# Substitutions in a nanobody against a UPF0033 domain protein

The target was a UPF0033 domain-containing protein from Actinomycetota, possibly one domain of a longer chain. Its site comprised a short loop and neighboring helices, with both hydrophobic and charged side chains.

Target sequence: MIELDCLGQRCPLPVIALARRIRDVAIGEVVRVLADDPAAANDIPAWCRMKQQEYLGSPEADAFEVRRLS

Starting nanobody (VHH): QVQLQESGGGLVQAGGSLRLSCTTSGFTDDIFLLSWFRQAPGEEREFVGEIISFSGTTRYADSVKGRFTISRDNAKNTFYLQMNSLKTEDTAVYYCARFRADYDDPYDEKGYDPWGQGTQVTVSS

Modelled complex:
């Protein structure tokens, strides 16, 4: 699992970072994104639907977890 | 070539409605933020609102909240600015622009490239 520190960044910047870094993990592995822009709660799941990755949820405030599927 | 073109401007009475279009071409990235700005004569460009390409999330300047709505068509190559309850102070040239991925402030016009050529909206009393 890798963790991306995107606190203080406006969307779409956290999603751009996620999209760039998800290739750094093996399929089935998790990327955690830290983001405090309120739009991230909508944008990260939406990105997962678009790219057919698995959104695992938000385990704590300002944290979002995505499993690479492809 | 990434290109944007606005259309739909015109003359409208105060209280009326108008829908602007922004047609996009040459976009290779599916993650982008598209914004509308406006510029009245003698003024700086003013942020109006934004839409995020994949989520449809929108944000608006306080001066237009509740009156303007940004949306995207099903083909995903045209964006709309629906302007309702228009006021004379909404008179301006309206631009659409794409936020640069290498910039970090979506409200700053310097963070946008390319820009459309603009479309004039005139609201008469």
């Amino acid at each position: 699992m890798i963790e991306l520190d995107c606190l203080g960044q406006r969307c779409p910047l956290p999603v751009i970072a996620l999209a760039r870094r998800i290739r750094d993990v093996a399929i089935g592995e998790v990327v955690r994104v830290l983001a405090d822009d309120p739009a991230a709660a909508n944008d990260i799941p939406a990105w997962c639907r678009m790219k057919q990755q698995e959104y695992l949820g938000s385990p704590e405030a300002d944290a979002f977890e995505v499993r690479r599927l492809s | 070539q990434v290109q944007l073109q606005e259309s739909g401007g015109g003359l409208v009475q105060a209280g009326g409605s108008l829908r602007l279009s922004c047609t996009t071409s040459g976009f290779t990235d599916d993650i982008f933020l598209l914004s509308w700005f406006r510029q009245a004569p003698g003024e700086e460009r003013e942020f109006v609102g934004e839409i995020i390409s994949f989520s449809g999330t929108t944000r608006y300047a306080d001066s237009v909240k509740g009156r303007f709505t940004i949306s995207r068509d099903n083909a995903k190559n045209t964006f709309y600015l629906q302007m309702n309850s228009l006021k004379t102070e909404d008179t301006a040239v309206y631009y659409c622009a794409r936020f640069r991925a290498d910039y970090d402030d979506p409200y700053d016009e310097k963070g946008y490239d390319p820009w459309g050529q603009g479309t004039q909206v005139t609201v008469s009393s």

All structures and binding effects described here were predicted by computation, and none was measured. Numbering is sequential along each chain rather than by an antibody scheme, and residues belong to the nanobody unless assigned to the target. Each mutant was compared with the parent sequence, the best design up to that point.

## S55I and Y107R

The S55I/Y107R mutant was predicted to bind worse. Ser55 in CDR2 had hydrogen-bonded to target Asp43, and Tyr107 in CDR3 to target Arg10. The mutant had no reliable pose, but isoleucine lacks a hydroxyl and arginine might repel target Arg10, so either could have contributed.

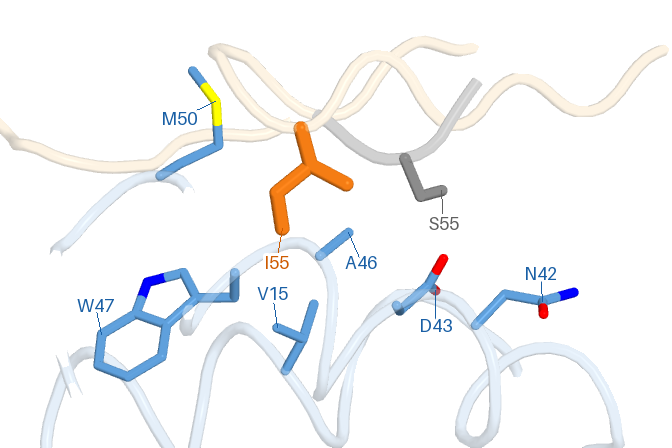
S55I is shown near target Asn42 and Asp43, with the old side chain gray, the new one orange and target residues blue. Here and below, any dashes link polar atoms that lie close in one sampled model; a bond that most other predictions lack is treated as absent in the text.

## F54R

F54R was strongly disfavored by the calculation. Phe54 in CDR2 had nestled among target Val15, Asp43, Ala46, Trp47 and Met50. Arginine could not be placed with confidence, but burying a charge in this largely nonpolar patch was probably costly.

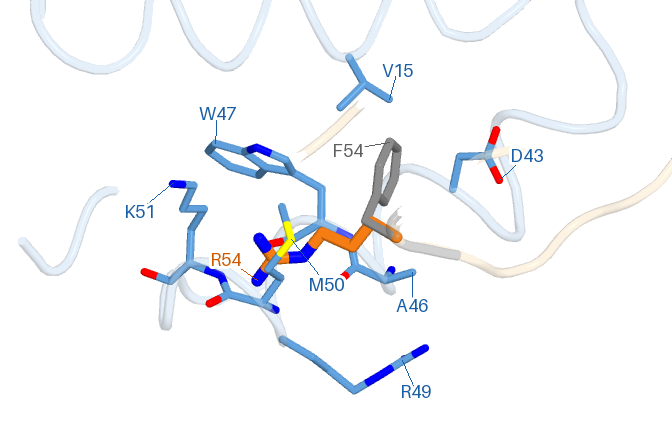
F54R is laid onto the earlier pose, among target Val15, Ala46, Trp47 and Met50.

## D30M and A101Y

Combining D30M with A101Y gave a predicted loss. Asp30 in CDR1 had touched target Met50 and formed a salt bridge with target Lys51, which methionine cannot make. Ala101 in CDR3 had only grazed target Leu13 and Ile16, and how the bulkier tyrosine would sit remained uncertain.

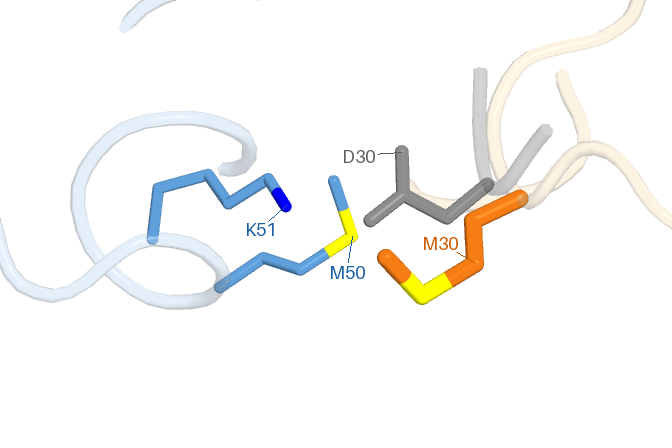
D30M is shown beside target Met50 and Lys51.

## I31F and F99L

The I31F/F99L mutant was inferior by the score. Ile31 in CDR1 had rested against target Ile16 and Trp47, while Phe99 in CDR3 lightly touched target Leu13. Both positions stayed hydrophobic, and without a dependable structure the contacts offered no explanation.

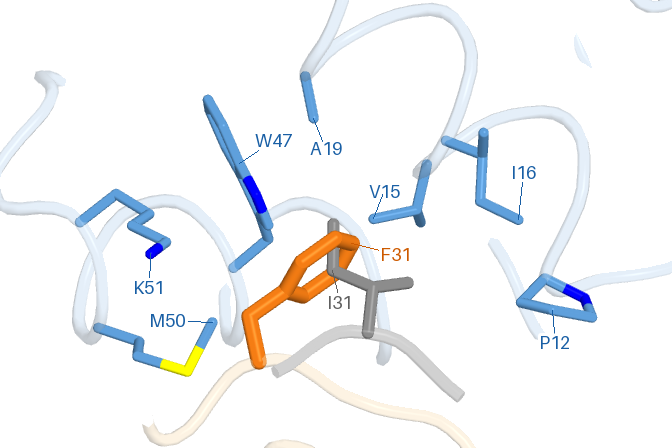
I31F is shown with target Val15, Ile16 and Trp47.

## S55G and F99Y

Together, S55G and F99Y were predicted to be deleterious. Glycine removed the serine hydroxyl beside target Asp43, and tyrosine added a hydroxyl to the ring near hydrophobic target Leu13. Either was a plausible cause, although the new geometry was unresolved.

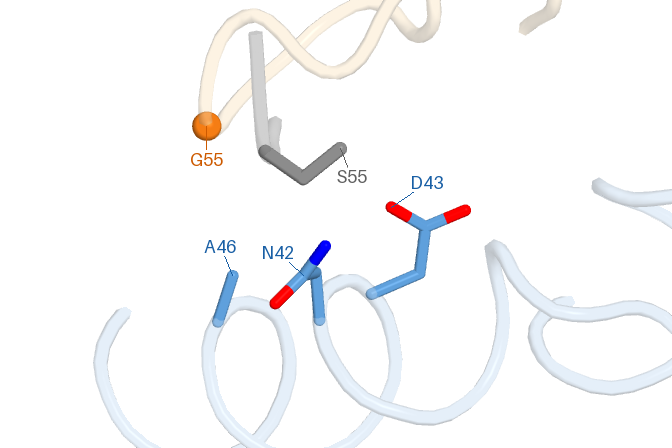
S55G is shown with target Asn42, Asp43 and Ala46.

## I31Y and L33A

The calculation disfavored I31Y with L33A. In CDR1, these put a larger, more polar residue where Ile31 had met target Ile16 and Trp47, and shortened the side chain lying against target Pro12. No trustworthy pose emerged, and their effects could not be separated.

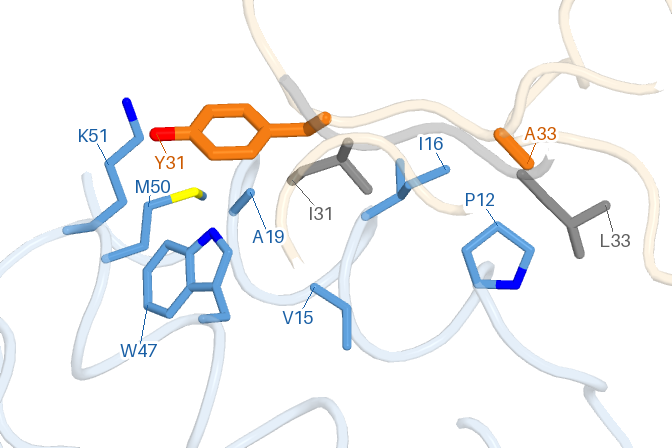
I31Y and L33A are shown with target Pro12, Ile16 and Trp47.

## L33A and Y107D

The L33A/Y107D mutant was predicted to bind better and became the parent sequence. Ala33 only brushed target Pro12, and Asp107 made no lasting contact in place of the tyrosine's bond to target Arg10. Instead, Tyr112 hydrogen-bonded to that arginine and Phe99 settled against target Leu13, while Thr57 lost its bond to target Asn42 and Arg59 its salt bridge to target Asp37.

The benefit may have come from this rearrangement, or from added negative charge near target Arg10. Neither substitution was tested alone.

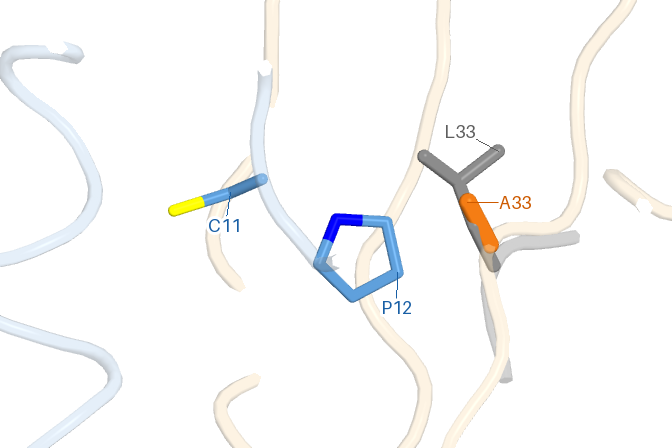
L33A is shown beside target Cys11 and Pro12.

## I31L and F54Y

Pairing I31L with F54Y produced a large predicted loss. Ile31 and Phe54 had both contacted target Val15 and Trp47. The mutant's placement was uncertain, but leucine's different branching or tyrosine's hydroxyl may have fitted this shared hydrophobic surface poorly.

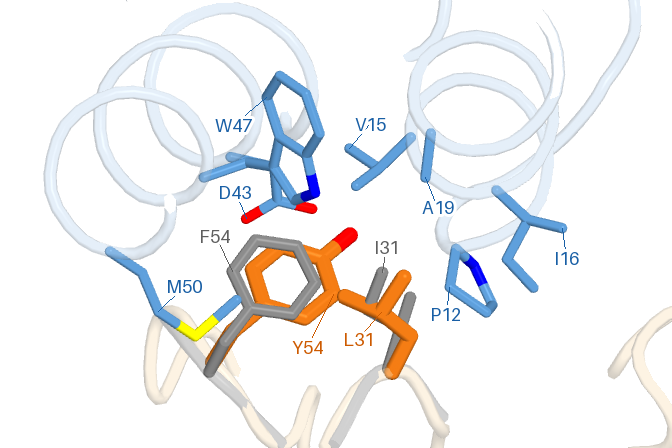
F54Y and I31L are shown with target Val15, Ile16, Trp47 and Met50.

## I31F

I31F alone produced a large predicted gain and was carried forward. Ile31 had contacted target Pro12, Val15, Ile16 and Trp47, yet Phe31 made no persistent contact. Instead, Phe32 met target Pro12 and Val15, and Asp29 replaced Asp30 as the partner of target Lys51. Asp30 also left target Met50, and Glu50 lost its salt bridge to target Arg10.

The effect therefore seemed indirect, arising from a rearranged CDR1. The same substitution had been disfavored alongside F99L in the starting sequence, so a poor result for a pair need not rule out each member.

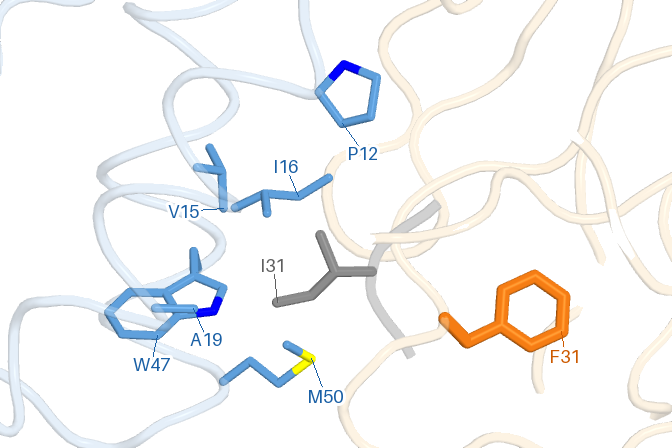
I31F is shown with target Pro12, Val15, Ile16 and Trp47.

## I52S and E109D

The I52S/E109D mutant was predicted to bind far worse. Ile52 in CDR2 had packed against target Cys11, Pro12 and Asp43, whereas Glu109 in CDR3 had no stable contact. Lost hydrophobic bulk at position 52 was the likelier cause, though no reliable model supported this inference.

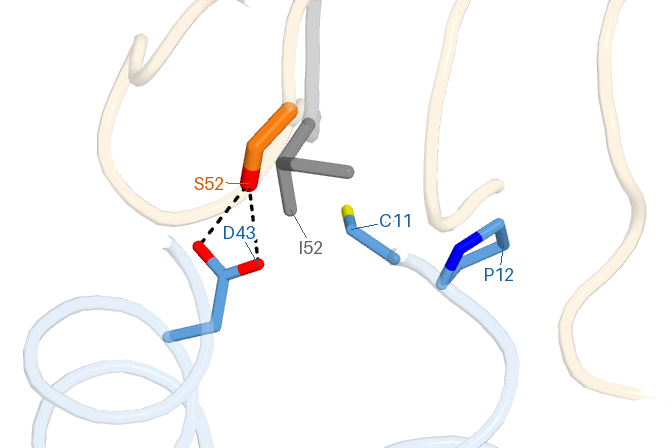
I52S is shown with target Cys11, Pro12 and Asp43.

## T57L

T57L was predicted to be strongly deleterious. Thr57 in CDR2 had touched target Ala39 and hydrogen-bonded to target Asp43. Leucine lay against target Ala39 and Asn42 but could not supply that bond, and contacts of Ala33 with target Pro12 and Ile52 with target Cys11 disappeared. Nonpolar bulk apparently could not replace a small hydroxyl-bearing side chain.

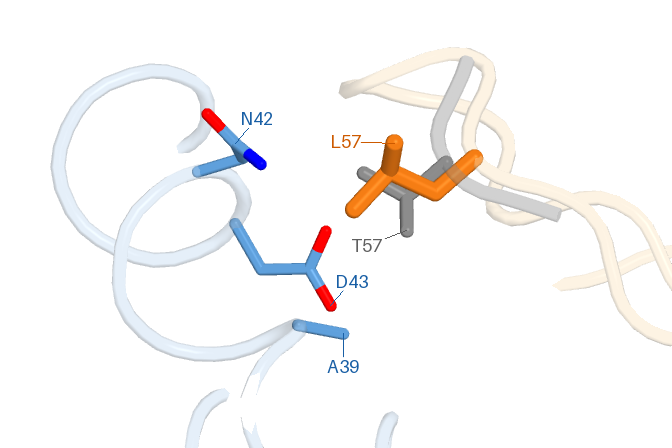
T57L is shown with target Ala39, Asn42 and Asp43.

## D102Y and K110D

With D102Y and K110D, the nanobody was far inferior by the score. In CDR3, Asp102 had only skimmed target Arg20, and Lys110 had no consistent partner on the target. These sparse contacts did not explain so large an effect, and the mutant gave no convincing pose.

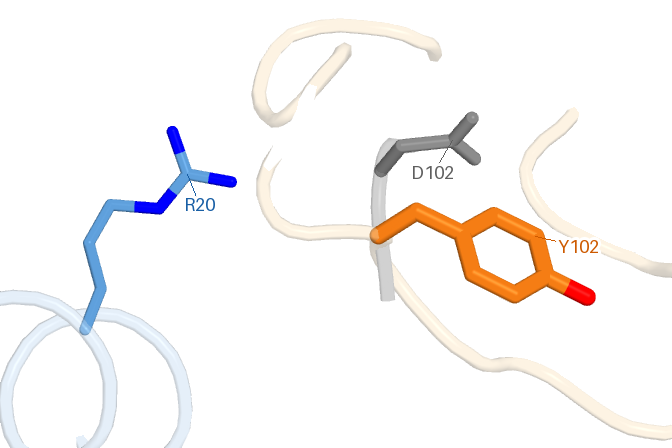
D102Y is shown beside target Arg20.

## A101L and P106I

A101L with P106I was favored by the calculation, and both entered the parent sequence. Ala101 had contacted target Ile16 and made a backbone hydrogen bond with target Arg20, whereas Leu101 covered target Pro12 and Ile16. Further along CDR3, Pro106 had lain against target Arg10, whereas Ile106 met target Pro12 and Leu13.

The pose shifted, bringing Phe31 onto target Ile16, Ala19 and Trp47, while Phe32 left target Pro12 and Val15 and Asp29 lost its salt bridge. The two aliphatic side chains together probably suited this nonpolar surface better.

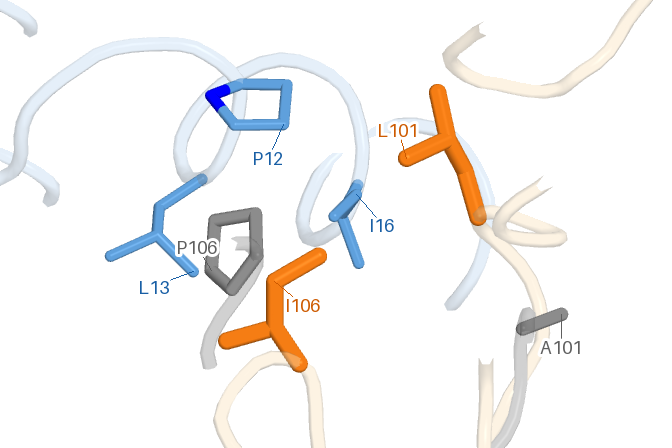
P106I and A101L are shown with target Pro12, Leu13 and Ile16, with the old binder laid onto the new pose.

## T57I

A large predicted loss followed T57I. Thr57 had by now been touching target Cys11 and hydrogen-bonding to target Asn42 and Asp43. Isoleucine keeps threonine's branching but lacks its hydroxyl, so although its pose was uncertain, the result suggested the same polar requirement as T57L.

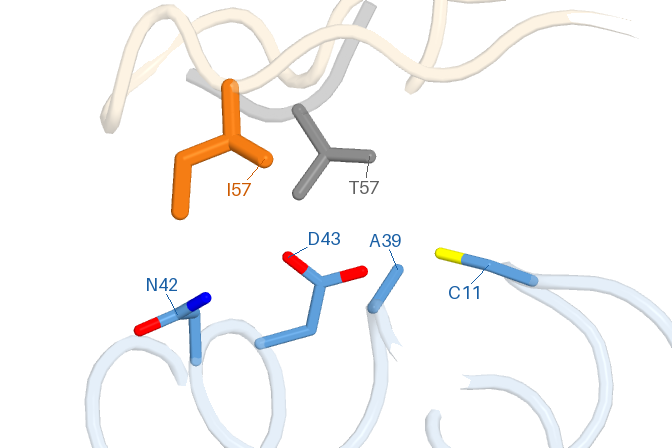
T57I is shown with target Cys11, Asn42 and Asp43.

## F31T and F54L

The calculation strongly disfavored F31T with F54L. Both rings had pressed against target Trp47 and Met50, with Phe31 also reaching target Ile16 and Ala19, and Phe54 target Val15 and Ala46. Smaller residues presumably covered this patch less well, but the complex could not be modelled reliably.

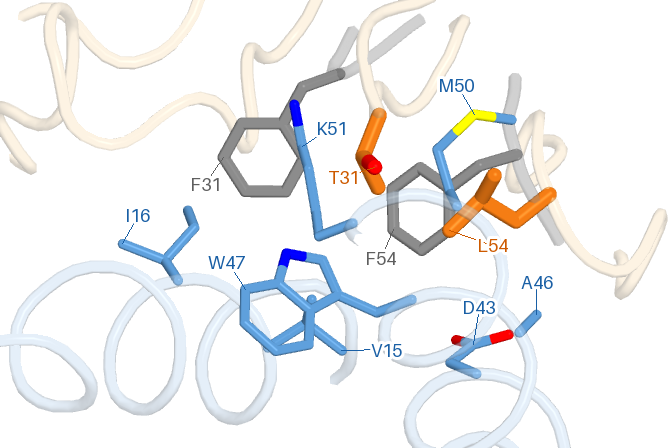
F54L and F31T are shown with target Val15, Ile16, Trp47 and Met50.

## F31V and Y103F

The F31V/Y103F mutant was predicted to bind much worse. Val31 only grazed target Val15, Ile16, Trp47 and Met50. In CDR3, Tyr103 had made a backbone hydrogen bond with target Arg20, whereas Phe103 merely brushed target Leu13. Asp30 regained its salt bridge, but Ile52 and Thr57 lost contact with target Cys11. Reduced packing and displaced loops may both have contributed.

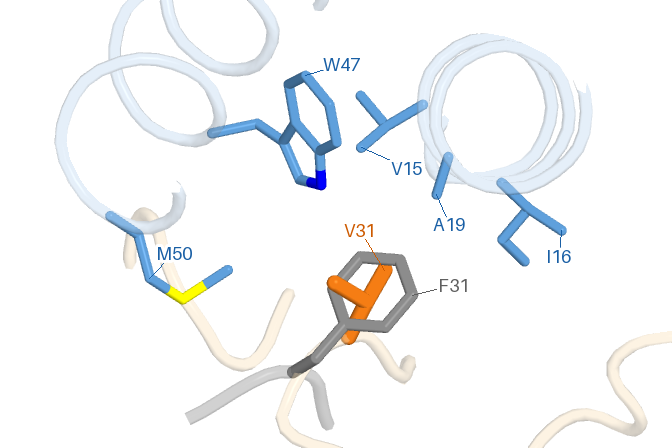
F31V is shown with target Val15, Ile16, Trp47 and Met50.

## The design with I31F, L33A, A101L, P106I and Y107D

The best design carried these five substitutions. It was predicted to bind far better than the starting nanobody, and its interface was modelled with confidence.

Final sequence: QVQLQESGGGLVQAGGSLRLSCTTSGFTDDFFALSWFRQAPGEEREFVGEIISFSGTTRYADSVKGRFTISRDNAKNTFYLQMNSLKTEDTAVYYCARFRLDYDDIDDEKGYDPWGQGTQVTVSS

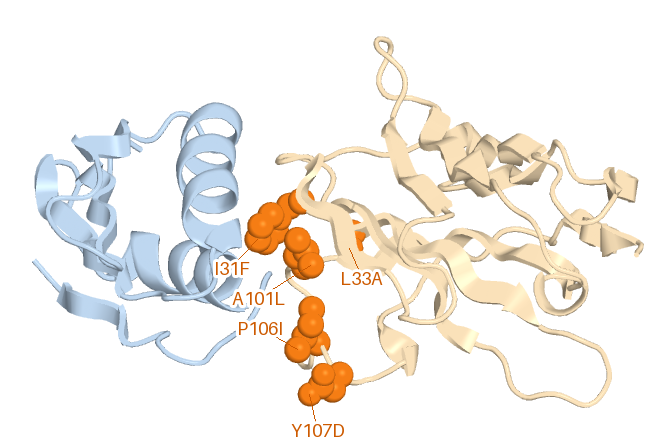
The final complex is shown with the target pale blue, the nanobody pale orange and the substituted side chains as orange spheres.

The predictions favored hydrophobic coverage bordered by hydrogen bonds. Phe31 and Phe54 supplied aromatic rings around target Trp47 and Met50, while aliphatic Ile52, Leu101 and Ile106 surrounded target Pro12. The small, hydroxyl-bearing Ser55 and Thr57 engaged target Asn42 and Asp43, and Tyr103 and Asp104 made backbone hydrogen bonds with target Arg20. Ala33 and Asp107 were favored as a pair despite little direct contact.

The clearest things to avoid were arginine at position 54 and aliphatic replacements for Thr57. Evidence from double mutants, which was less direct, also argued against shrinking Phe31 or Ile52, otherwise altering Phe54, removing the Ser55 hydroxyl, or adding positive charge near target Arg10.